Design review of an antibody Fv against a Streptomyces STAS domain protein

The binder covered a mostly helical face of a Streptomyces STAS domain-containing protein. One helix presented glutamates beside small hydrophobic residues, another carried two arginines, and a short strand and loops bordered them. All structures and binding outcomes were computed, not measured.

Target: MTAHPPGDGLTVTTPDRRTAHLHLSGELDHTTAEELLAAALQQIAAQPHLRDLHLDCAHVRACDPMGLSLLLALHRRTSAAGIHLHLDARPPAMDRLLTVTGTLTHLTSPPGEQGTVPAG

Starting Fv: VH: QVHLVQSGSELKKPGASVKVSCKASGYFIILPFIKWVRQAPGQGLEWMGWIFIDDGETAYAQGFTGRFVFSLDTSVDTAFLEISSLKTEDTGIYYCATLFAVPESDSTGTLRYKGVWGRGTLVTVSS VL: QSVLTQPPSASGTPGQSVNISCSGSSSNIGVSSVYWYQQLPGTAPKLLIYRNNITASGVPDRFSGSKSDTSASLAISGLRSEDEADYYCATTDASSGVLLFGGGTKLTVL

In silico complex, binder last:
Amino acid sequence: MTAHPPGDGLTVTTPDRRTAHLHLSGELDHTTAEELLAAALQQIAAQPHLRDLHLDCAHVRACDPMGLSLLLALHRRTSAAGIHLHLDARPPAMDRLLTVTGTLTHLTSPPGEQGTVPAG
Amino acid sequence: QVHLVQSGSELKKPGASVKVSCKASGYFIILPFIKWVRQAPGQGLEWMGWIFIDDGETAYAQGFTGRFVFSLDTSVDTAFLEISSLKTEDTGIYYCATLFAVPESDSTGTLRYKGVWGRGTLVTVSS
Amino acid sequence: QSVLTQPPSASGTPGQSVNISCSGSSSNIGVSSVYWYQQLPGTAPKLLIYRNNITASGVPDRFSGSKSDTSASLAISGLRSEDEADYYCATTDASSGVLLFGGGTKLTVL
């Protein structure tokens, strides 16, 4: 039996220097989205060769519109740094929010893809 | 380390305006929000709202949507709270706060967080 | 009306344990993470607990948090005189996205 904090934490794994995984759990609301953004921005700053940032969303129980605003901000920051943001294992409620708001394709697109500049 | 340095105490008359500053020491761009909290004398804490450092988007709690304005100047790593048309009930201490992810984790990759608060700015409104 | 209710005061003796409760609703504590703050007299608040039960960086492990249904609790074991402070719970109201503080609990260590 391991002695580690229960439940609703954010954990980070870095399988290599180009990849980071943030393992989300609990609610994606204003308070937890602040934690996510603080962690992601720290990873982007600390890992100059980062290419892929994976958010594992499988254990997210709820996501509200403020959580969406933070995901959009994170996508702007990862795109500006040439990092692909991945929203893995999204629960149905999260997919519905992203679909209804028309943000799903944008949030899951690789950096620099389609419609951003005249040449692209 | 991230520190939030707030401007000094203000003594104002009703109807005046005040602008409180909150300067971050060197790491503004990696902070997610600056949050503002009011504490009236002898009272509890009240969330006033926040400003998103990435794009300056704001959200205000109920009761703070009129005379209270959050802003940023990213060239000097500073957030501001402006209160217009001051009333005596605006007397209190105004805190800025943010959340900072601690860069090391010990064994499992679990992140820790530090709440970072300014020391507060006393605003006194009296006639 | 979305309110977080805390007892206005609590007390204990050095070395004992105390629990401070925070009662909310299904629209706040029931679905949102709970945070706990300590405010020593004359100082800014300090984050103790985030995400219901995770101790913030630099906070002793004798502080712990828990949440069940629509209530949360801060537990302080091994009470010390320096624990005498005001304690606030906080969460987000899921329907409005607004941050809420409880009314605060004044802890006296006798």

Numbering runs sequentially along each chain. Binder residues are marked VH or VL; unmarked residues are the target's.

1. VH F52L + VH D55N + VL V98A. In CDR-H2, VH Phe52 had rested against Leu37 and Ala73, and VH Asp55 had paired with Arg76; VL Val98 had no lasting contact. The mutations improved predicted binding, and this variant became the parent sequence. VH Leu52 kept only Ala73, the VH Asp55 salt bridge disappeared, and VL Ala98 grazed His30. The neighbouring VL Gly97 backbone gained a hydrogen bond to His30, a possible benefit, though no mutation was isolated.

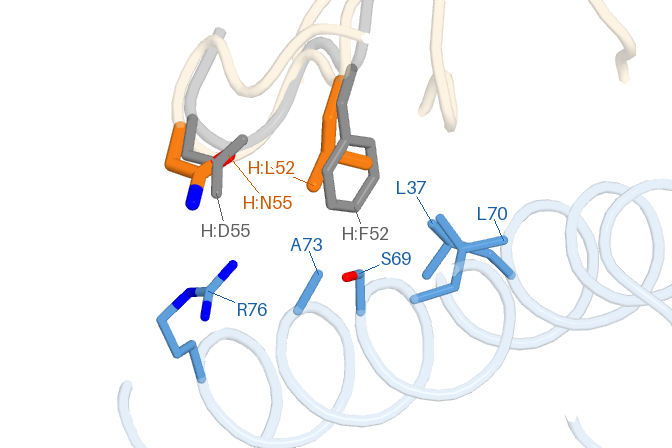
VH F52L + VH D55N near Leu37, Ala73 and Arg76, with old side chains gray, new ones orange and target residues blue. Throughout, dashed lines are the polar contacts of just the one model drawn; a bond that most other predictions lack is treated as absent in the text.

2. VH F33K + VH W50M. VH Phe33 in CDR-H1 had contacted Glu34 and Leu70, and VH Trp50 in CDR-H2 had covered Met66. With these mutations, the modelled grip was about the same, and the parent sequence stayed. VH Lys33 formed a salt bridge with Glu34 and a hydrogen bond to His30, while VH Met50 lost contact. Polar gains may have offset lost packing.

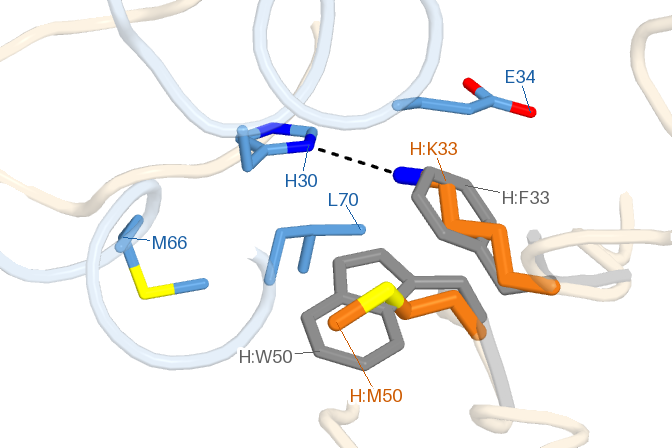
VH F33K + VH W50M with His30, Glu34, Met66 and Leu70.

3. VL R51G + VL N53Y. In CDR-L2, VL Arg51 had paired with Glu35, touched Thr32 and hydrogen-bonded to the Ser25 backbone; VL Asn53 had hydrogen-bonded to His4. Predicted binding dropped sharply, and the variant was discarded. VL Gly51 kept none of those contacts, while VL Tyr53 still lay against His4. Losing the arginine beside an acidic patch was the likelier cause.

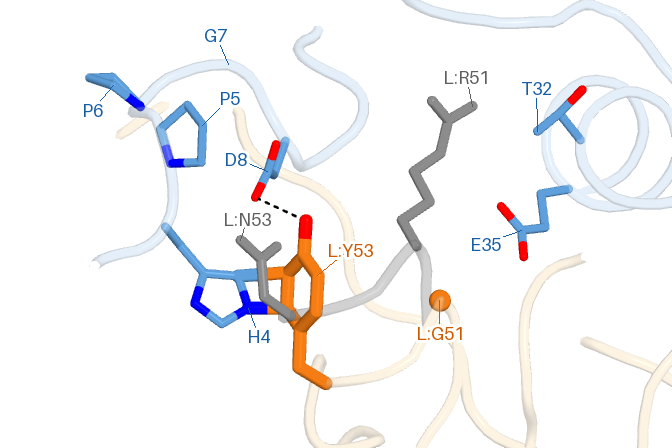
VL R51G + VL N53Y with His4, Asp8, Thr32 and Glu35.

4. VH I30N + VH N55E. VH Ile30 in CDR-H1 had only brushed Leu41 and Ala45, as VH Asn55 had Arg76. The variant was predicted to engage about as tightly as the parent sequence and was not kept. VH Asn30 remained peripheral, and VH Glu55 restored a salt bridge to Arg76, suggesting that this charge pair was worth little.

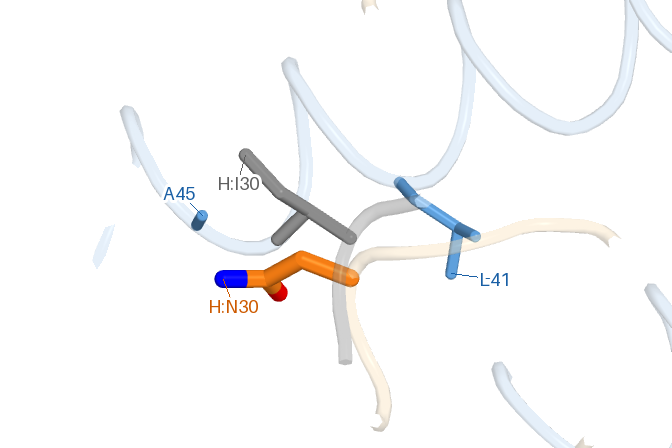
VH I30N with Leu41 and Ala45.

5. VH Y113F + VL I54Q. VH Tyr113 in CDR-H3 had contacted Glu35 and Ala38 and hydrogen-bonded to the Glu35 backbone; VL Ile54 in CDR-L2 had touched Asp8. The pair made the Fv bind better in the model and entered the parent sequence. VH Phe113 lost the hydrogen bond but settled among Leu10, Glu35 and Ala39, while VL Gln54 met Gly9. That largely nonpolar patch may have suited a ring without a hydroxyl, although either mutation could have contributed.

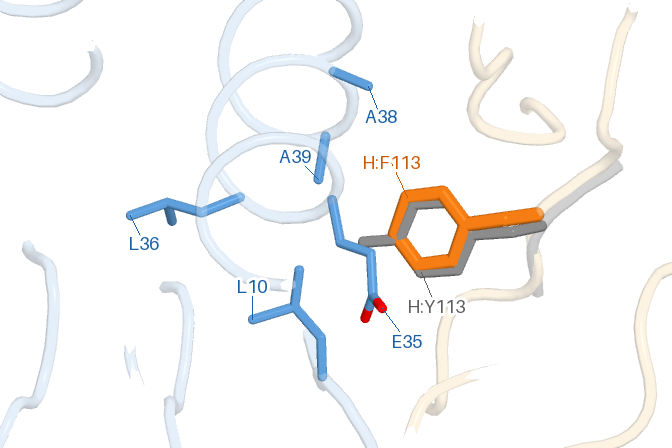
VH Y113F with Leu10, Glu35, Ala38 and Ala39.

6. VL Y35N + VL A98K. VL Tyr35 in CDR-L1 had hydrogen-bonded to Glu35 and the Thr31 backbone; VL Ala98 had grazed His30. With both replaced, the predicted grip hardly changed, and neither was adopted. VL Asn35 scarcely reached Thr31, and VL Lys98 made no stable contact. New packing elsewhere against Glu34 and His30 may have compensated.

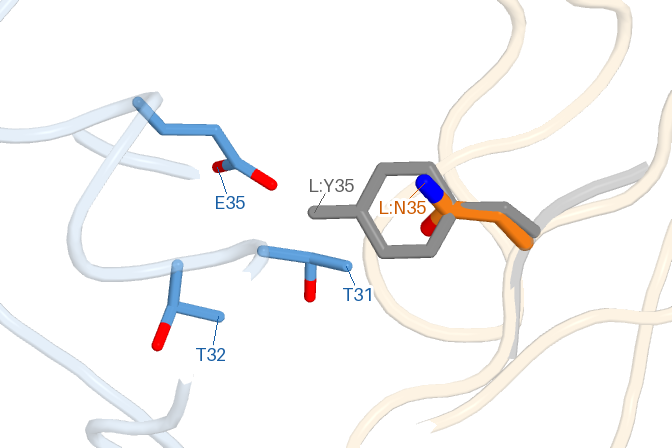
VL Y35N with Thr31, Thr32 and Glu35.

7. VH A101H + VL G97R. VH Ala101 in CDR-H3 had sat against Ala38, and the VL Gly97 backbone in CDR-L3 had bonded to His30. Computed binding fell, so the parent sequence stood. VH His101 spread across Ala38, Ala39 and Gln42, and VL Arg97 traded the His30 bond for an Asp64 salt bridge. VH Phe113 lost Leu10, hinting that added bulk disturbed nearby packing.

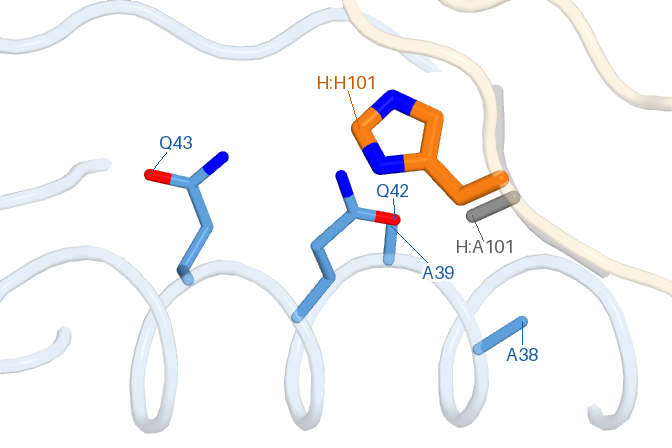
VH A101H with Ala38, Ala39 and Gln42.

8. VL V31S + VL G97N. VL Val31 in CDR-L1 had skimmed Glu27, while VL Gly97 had held its His30 bond. This variant was expected to engage as tightly as the parent sequence and was set aside. VL Ser31 stayed marginal, and VL Asn97 only brushed His30 and Asp64. The bond appeared dispensable, perhaps because VL Leu99 now leaned on His30.

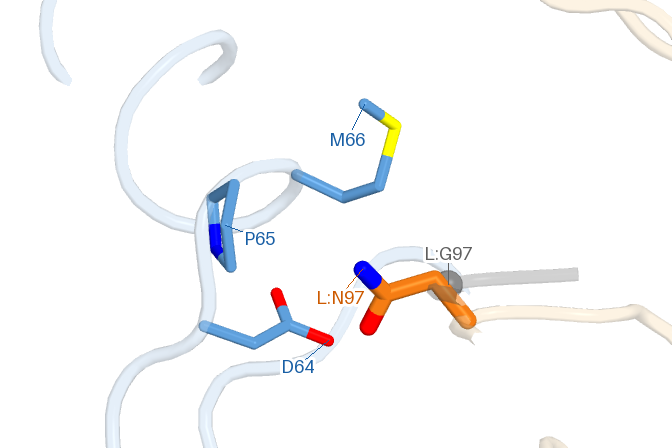
VL G97N with Asp64, Pro65 and Met66.

9. VH L52M + VH L111R. VH Leu52 had touched Ala73; VH Leu111 in CDR-H3 had lain along Leu10 and Val12, bonding backbone to backbone with Leu10. The mutations made no appreciable difference to predicted binding and were dropped. Those contacts survived, and VH Arg111 added a hydrogen bond to Gln43. Its long aliphatic stem probably stood in for leucine.

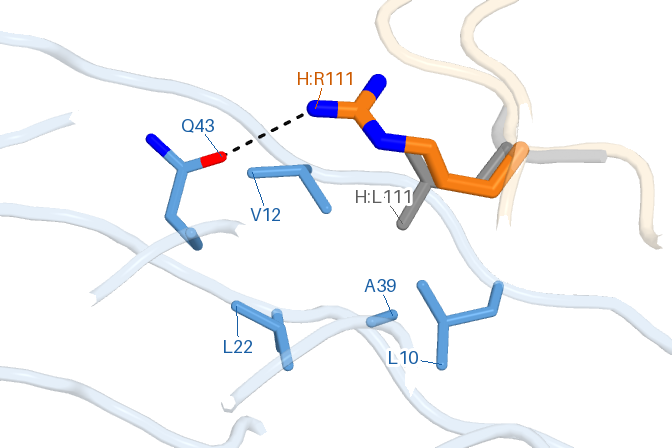
VH L111R with Leu10, Val12 and Gln43.

10. VH I29P + VL S32H. VH Ile29 in CDR-H1 had held Arg77 through packing and a backbone hydrogen bond; VL Ser32 in CDR-L1 had hardly reached Glu27 and Asp29. With this pair, the modelled Fv gripped better and became the parent sequence. VH Pro29 kept only the backbone bond, and VH Leu31 gained another to Arg77. VL His32 lay against both acidic residues and hydrogen-bonded to Asp29. Histidine's reach, proline's stiffening of the loop, or both may have helped.

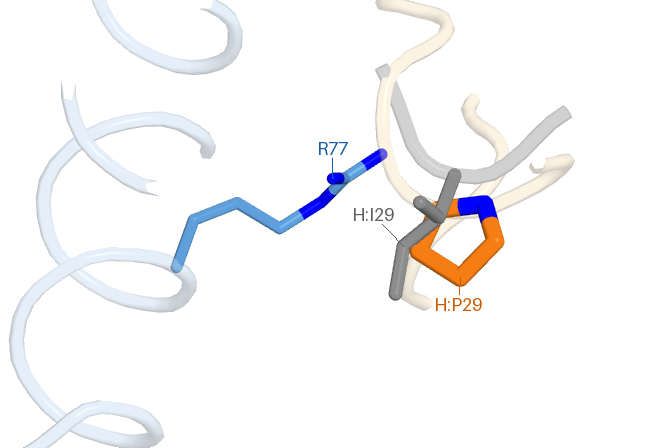
VH I29P with Arg77.

11. VH L31I + VH L99F + VL L99Y. VH Leu31 had bonded to Arg77, VH Leu99 in CDR-H3 had contacted Glu34 and Glu35, and VL Leu99 had grazed His30 and Thr31. Binding declined in the model, and the variant was rejected. VH Ile31 lost its bond, VH Phe99 kept only Glu35, and VL Tyr99 remained marginal. Packing elsewhere on His30, Glu34 and Leu70 also vanished, so the larger rings may have crowded the interface.

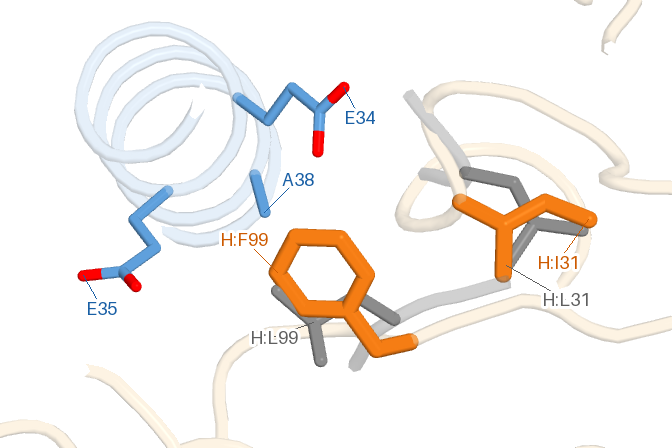
VH L31I + VH L99F with Glu34, Glu35 and Ala38.

12. VH T108S + VH T110I. In CDR-H3, VH Thr108 had made no consistent contact, and VH Thr110 had skimmed Leu10 and Thr11. Predicted engagement matched that of the parent sequence, which was retained. The contacts were unchanged, suggesting that neither side chain mattered much.

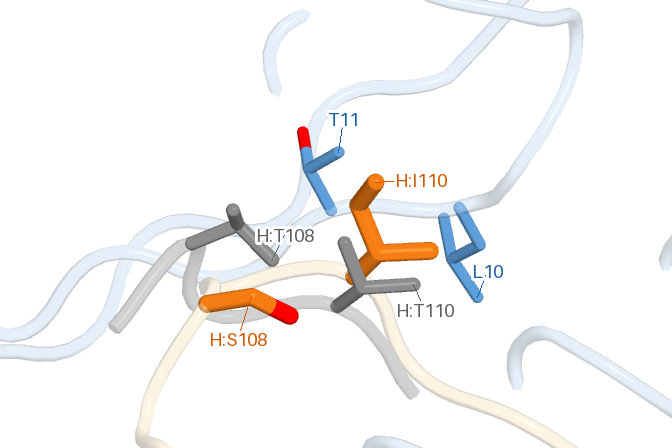
VH T108S + VH T110I with Leu10 and Thr11.

13. VH F33V + VL T92M. VH Phe33 had contacted Glu34 and Leu70, and VL Thr92 in CDR-L3 had touched Asp29. The pair left computed binding about the same and was not carried forward. VH Val33 lost Leu70, whereas VL Met92 extended over Asp29, His30 and Thr31. Added packing may have balanced the losses, which included backbone bonds to Arg77 and His30.

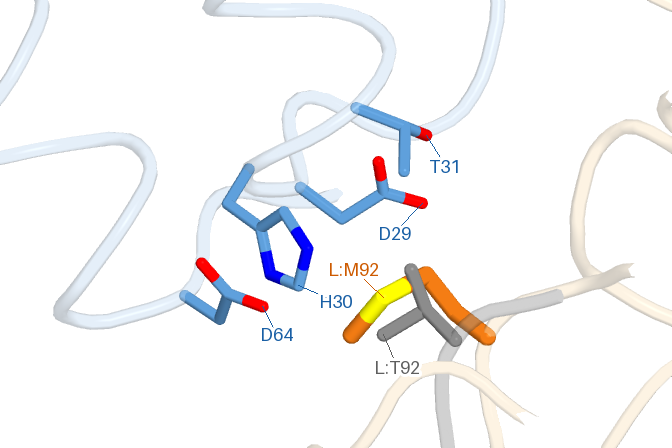
VL T92M with Asp29, His30 and Thr31.

14. VH F33Y + VH A101K + VH L111I. The old residues had touched, respectively, Glu34 and Leu70, Ala38 and Gln42, and Val12 and Ala39. With these mutations, the predicted grip was far worse, and the parent sequence stayed. VH Tyr33 hydrogen-bonded to Glu34 but lost Leu70, and VH Ile111 gained strand contacts. Neither VH Lys101 nor VH Phe113 retained Ala38. As in variant 7, bulk at VH position 101 was a plausible but unisolated cause.

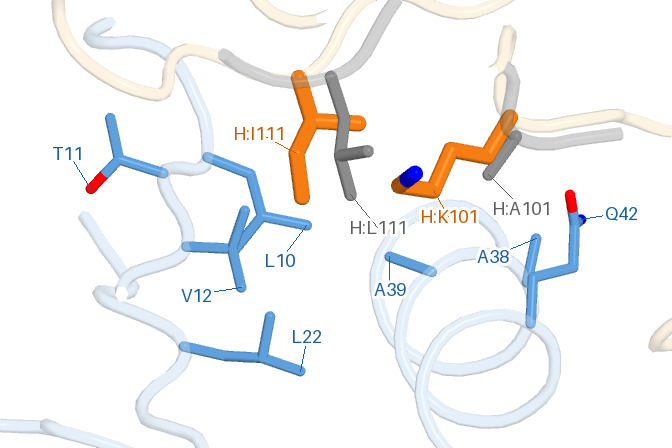
VH A101K + VH L111I with Leu10, Val12, Ala38, Ala39 and Gln42.

15. VH I30L + VH L31V + VH T108S. VH Ile30 had brushed Leu41 and Ala45, VH Leu31 had bonded to Arg77, and VH Thr108 had lacked a regular partner. The variant was modelled to engage as tightly as the parent sequence and was not adopted. VH Leu30 rested on Leu41, VH Ser108 stayed free, and VH Val31 preserved the Arg77 bond, probably because it involved the backbone.

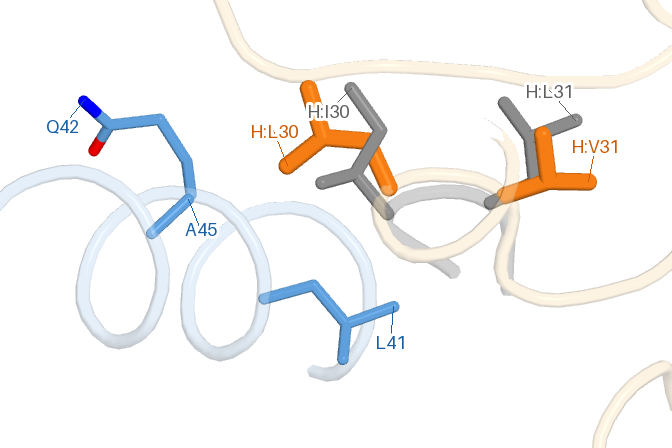
VH I30L + VH L31V with Leu41, Gln42 and Ala45.

Variant 10 was the best design, with far better predicted binding than the start. It carried VH I29P + F52L + D55N + Y113F and VL S32H + I54Q + V98A.

Final Fv: VH: QVHLVQSGSELKKPGASVKVSCKASGYFPILPFIKWVRQAPGQGLEWMGWILIDNGETAYAQGFTGRFVFSLDTSVDTAFLEISSLKTEDTGIYYCATLFAVPESDSTGTLRFKGVWGRGTLVTVSS VL: QSVLTQPPSASGTPGQSVNISCSGSSSNIGVHSVYWYQQLPGTAPKLLIYRNNQTASGVPDRFSGSKSDTSASLAISGLRSEDEADYYCATTDASSGALLFGGGTKLTVL

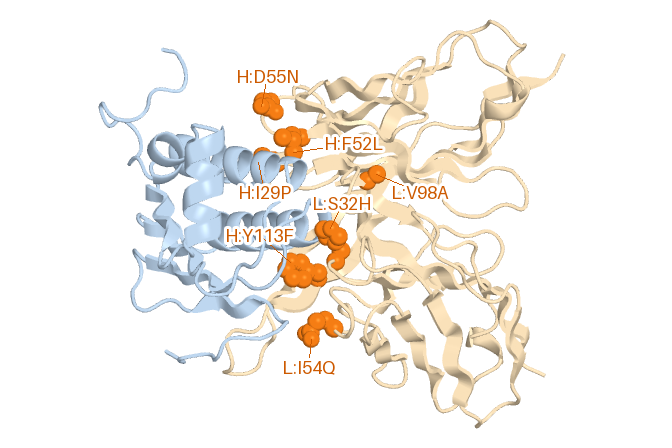
The final complex, with the target pale blue, the binder pale orange and the changed side chains as orange spheres.

Because mutations always came in groups, preferences at single positions remained inferences. Along the acidic helix, the predictions favored positive partners, VL Arg51 for Glu35 and the unvaried VH Lys35 for Glu34. They also favored nonpolar packing from VH Leu99, a small VH Ala101 against Ala38, and VH Phe113 between Leu10 and Ala39. At the edges, the preferred design placed VL His32 by Glu27 and Asp29, VH Asp54 by Arg76, and the backbones of VH Pro29 and VH Leu31 by Arg77. The predictions argued against removing VL Arg51, enlarging VH Ala101, or placing aromatic rings at position 99 of both chains. Extra salt bridges brought no reliable predicted gain, especially where existing packing was lost.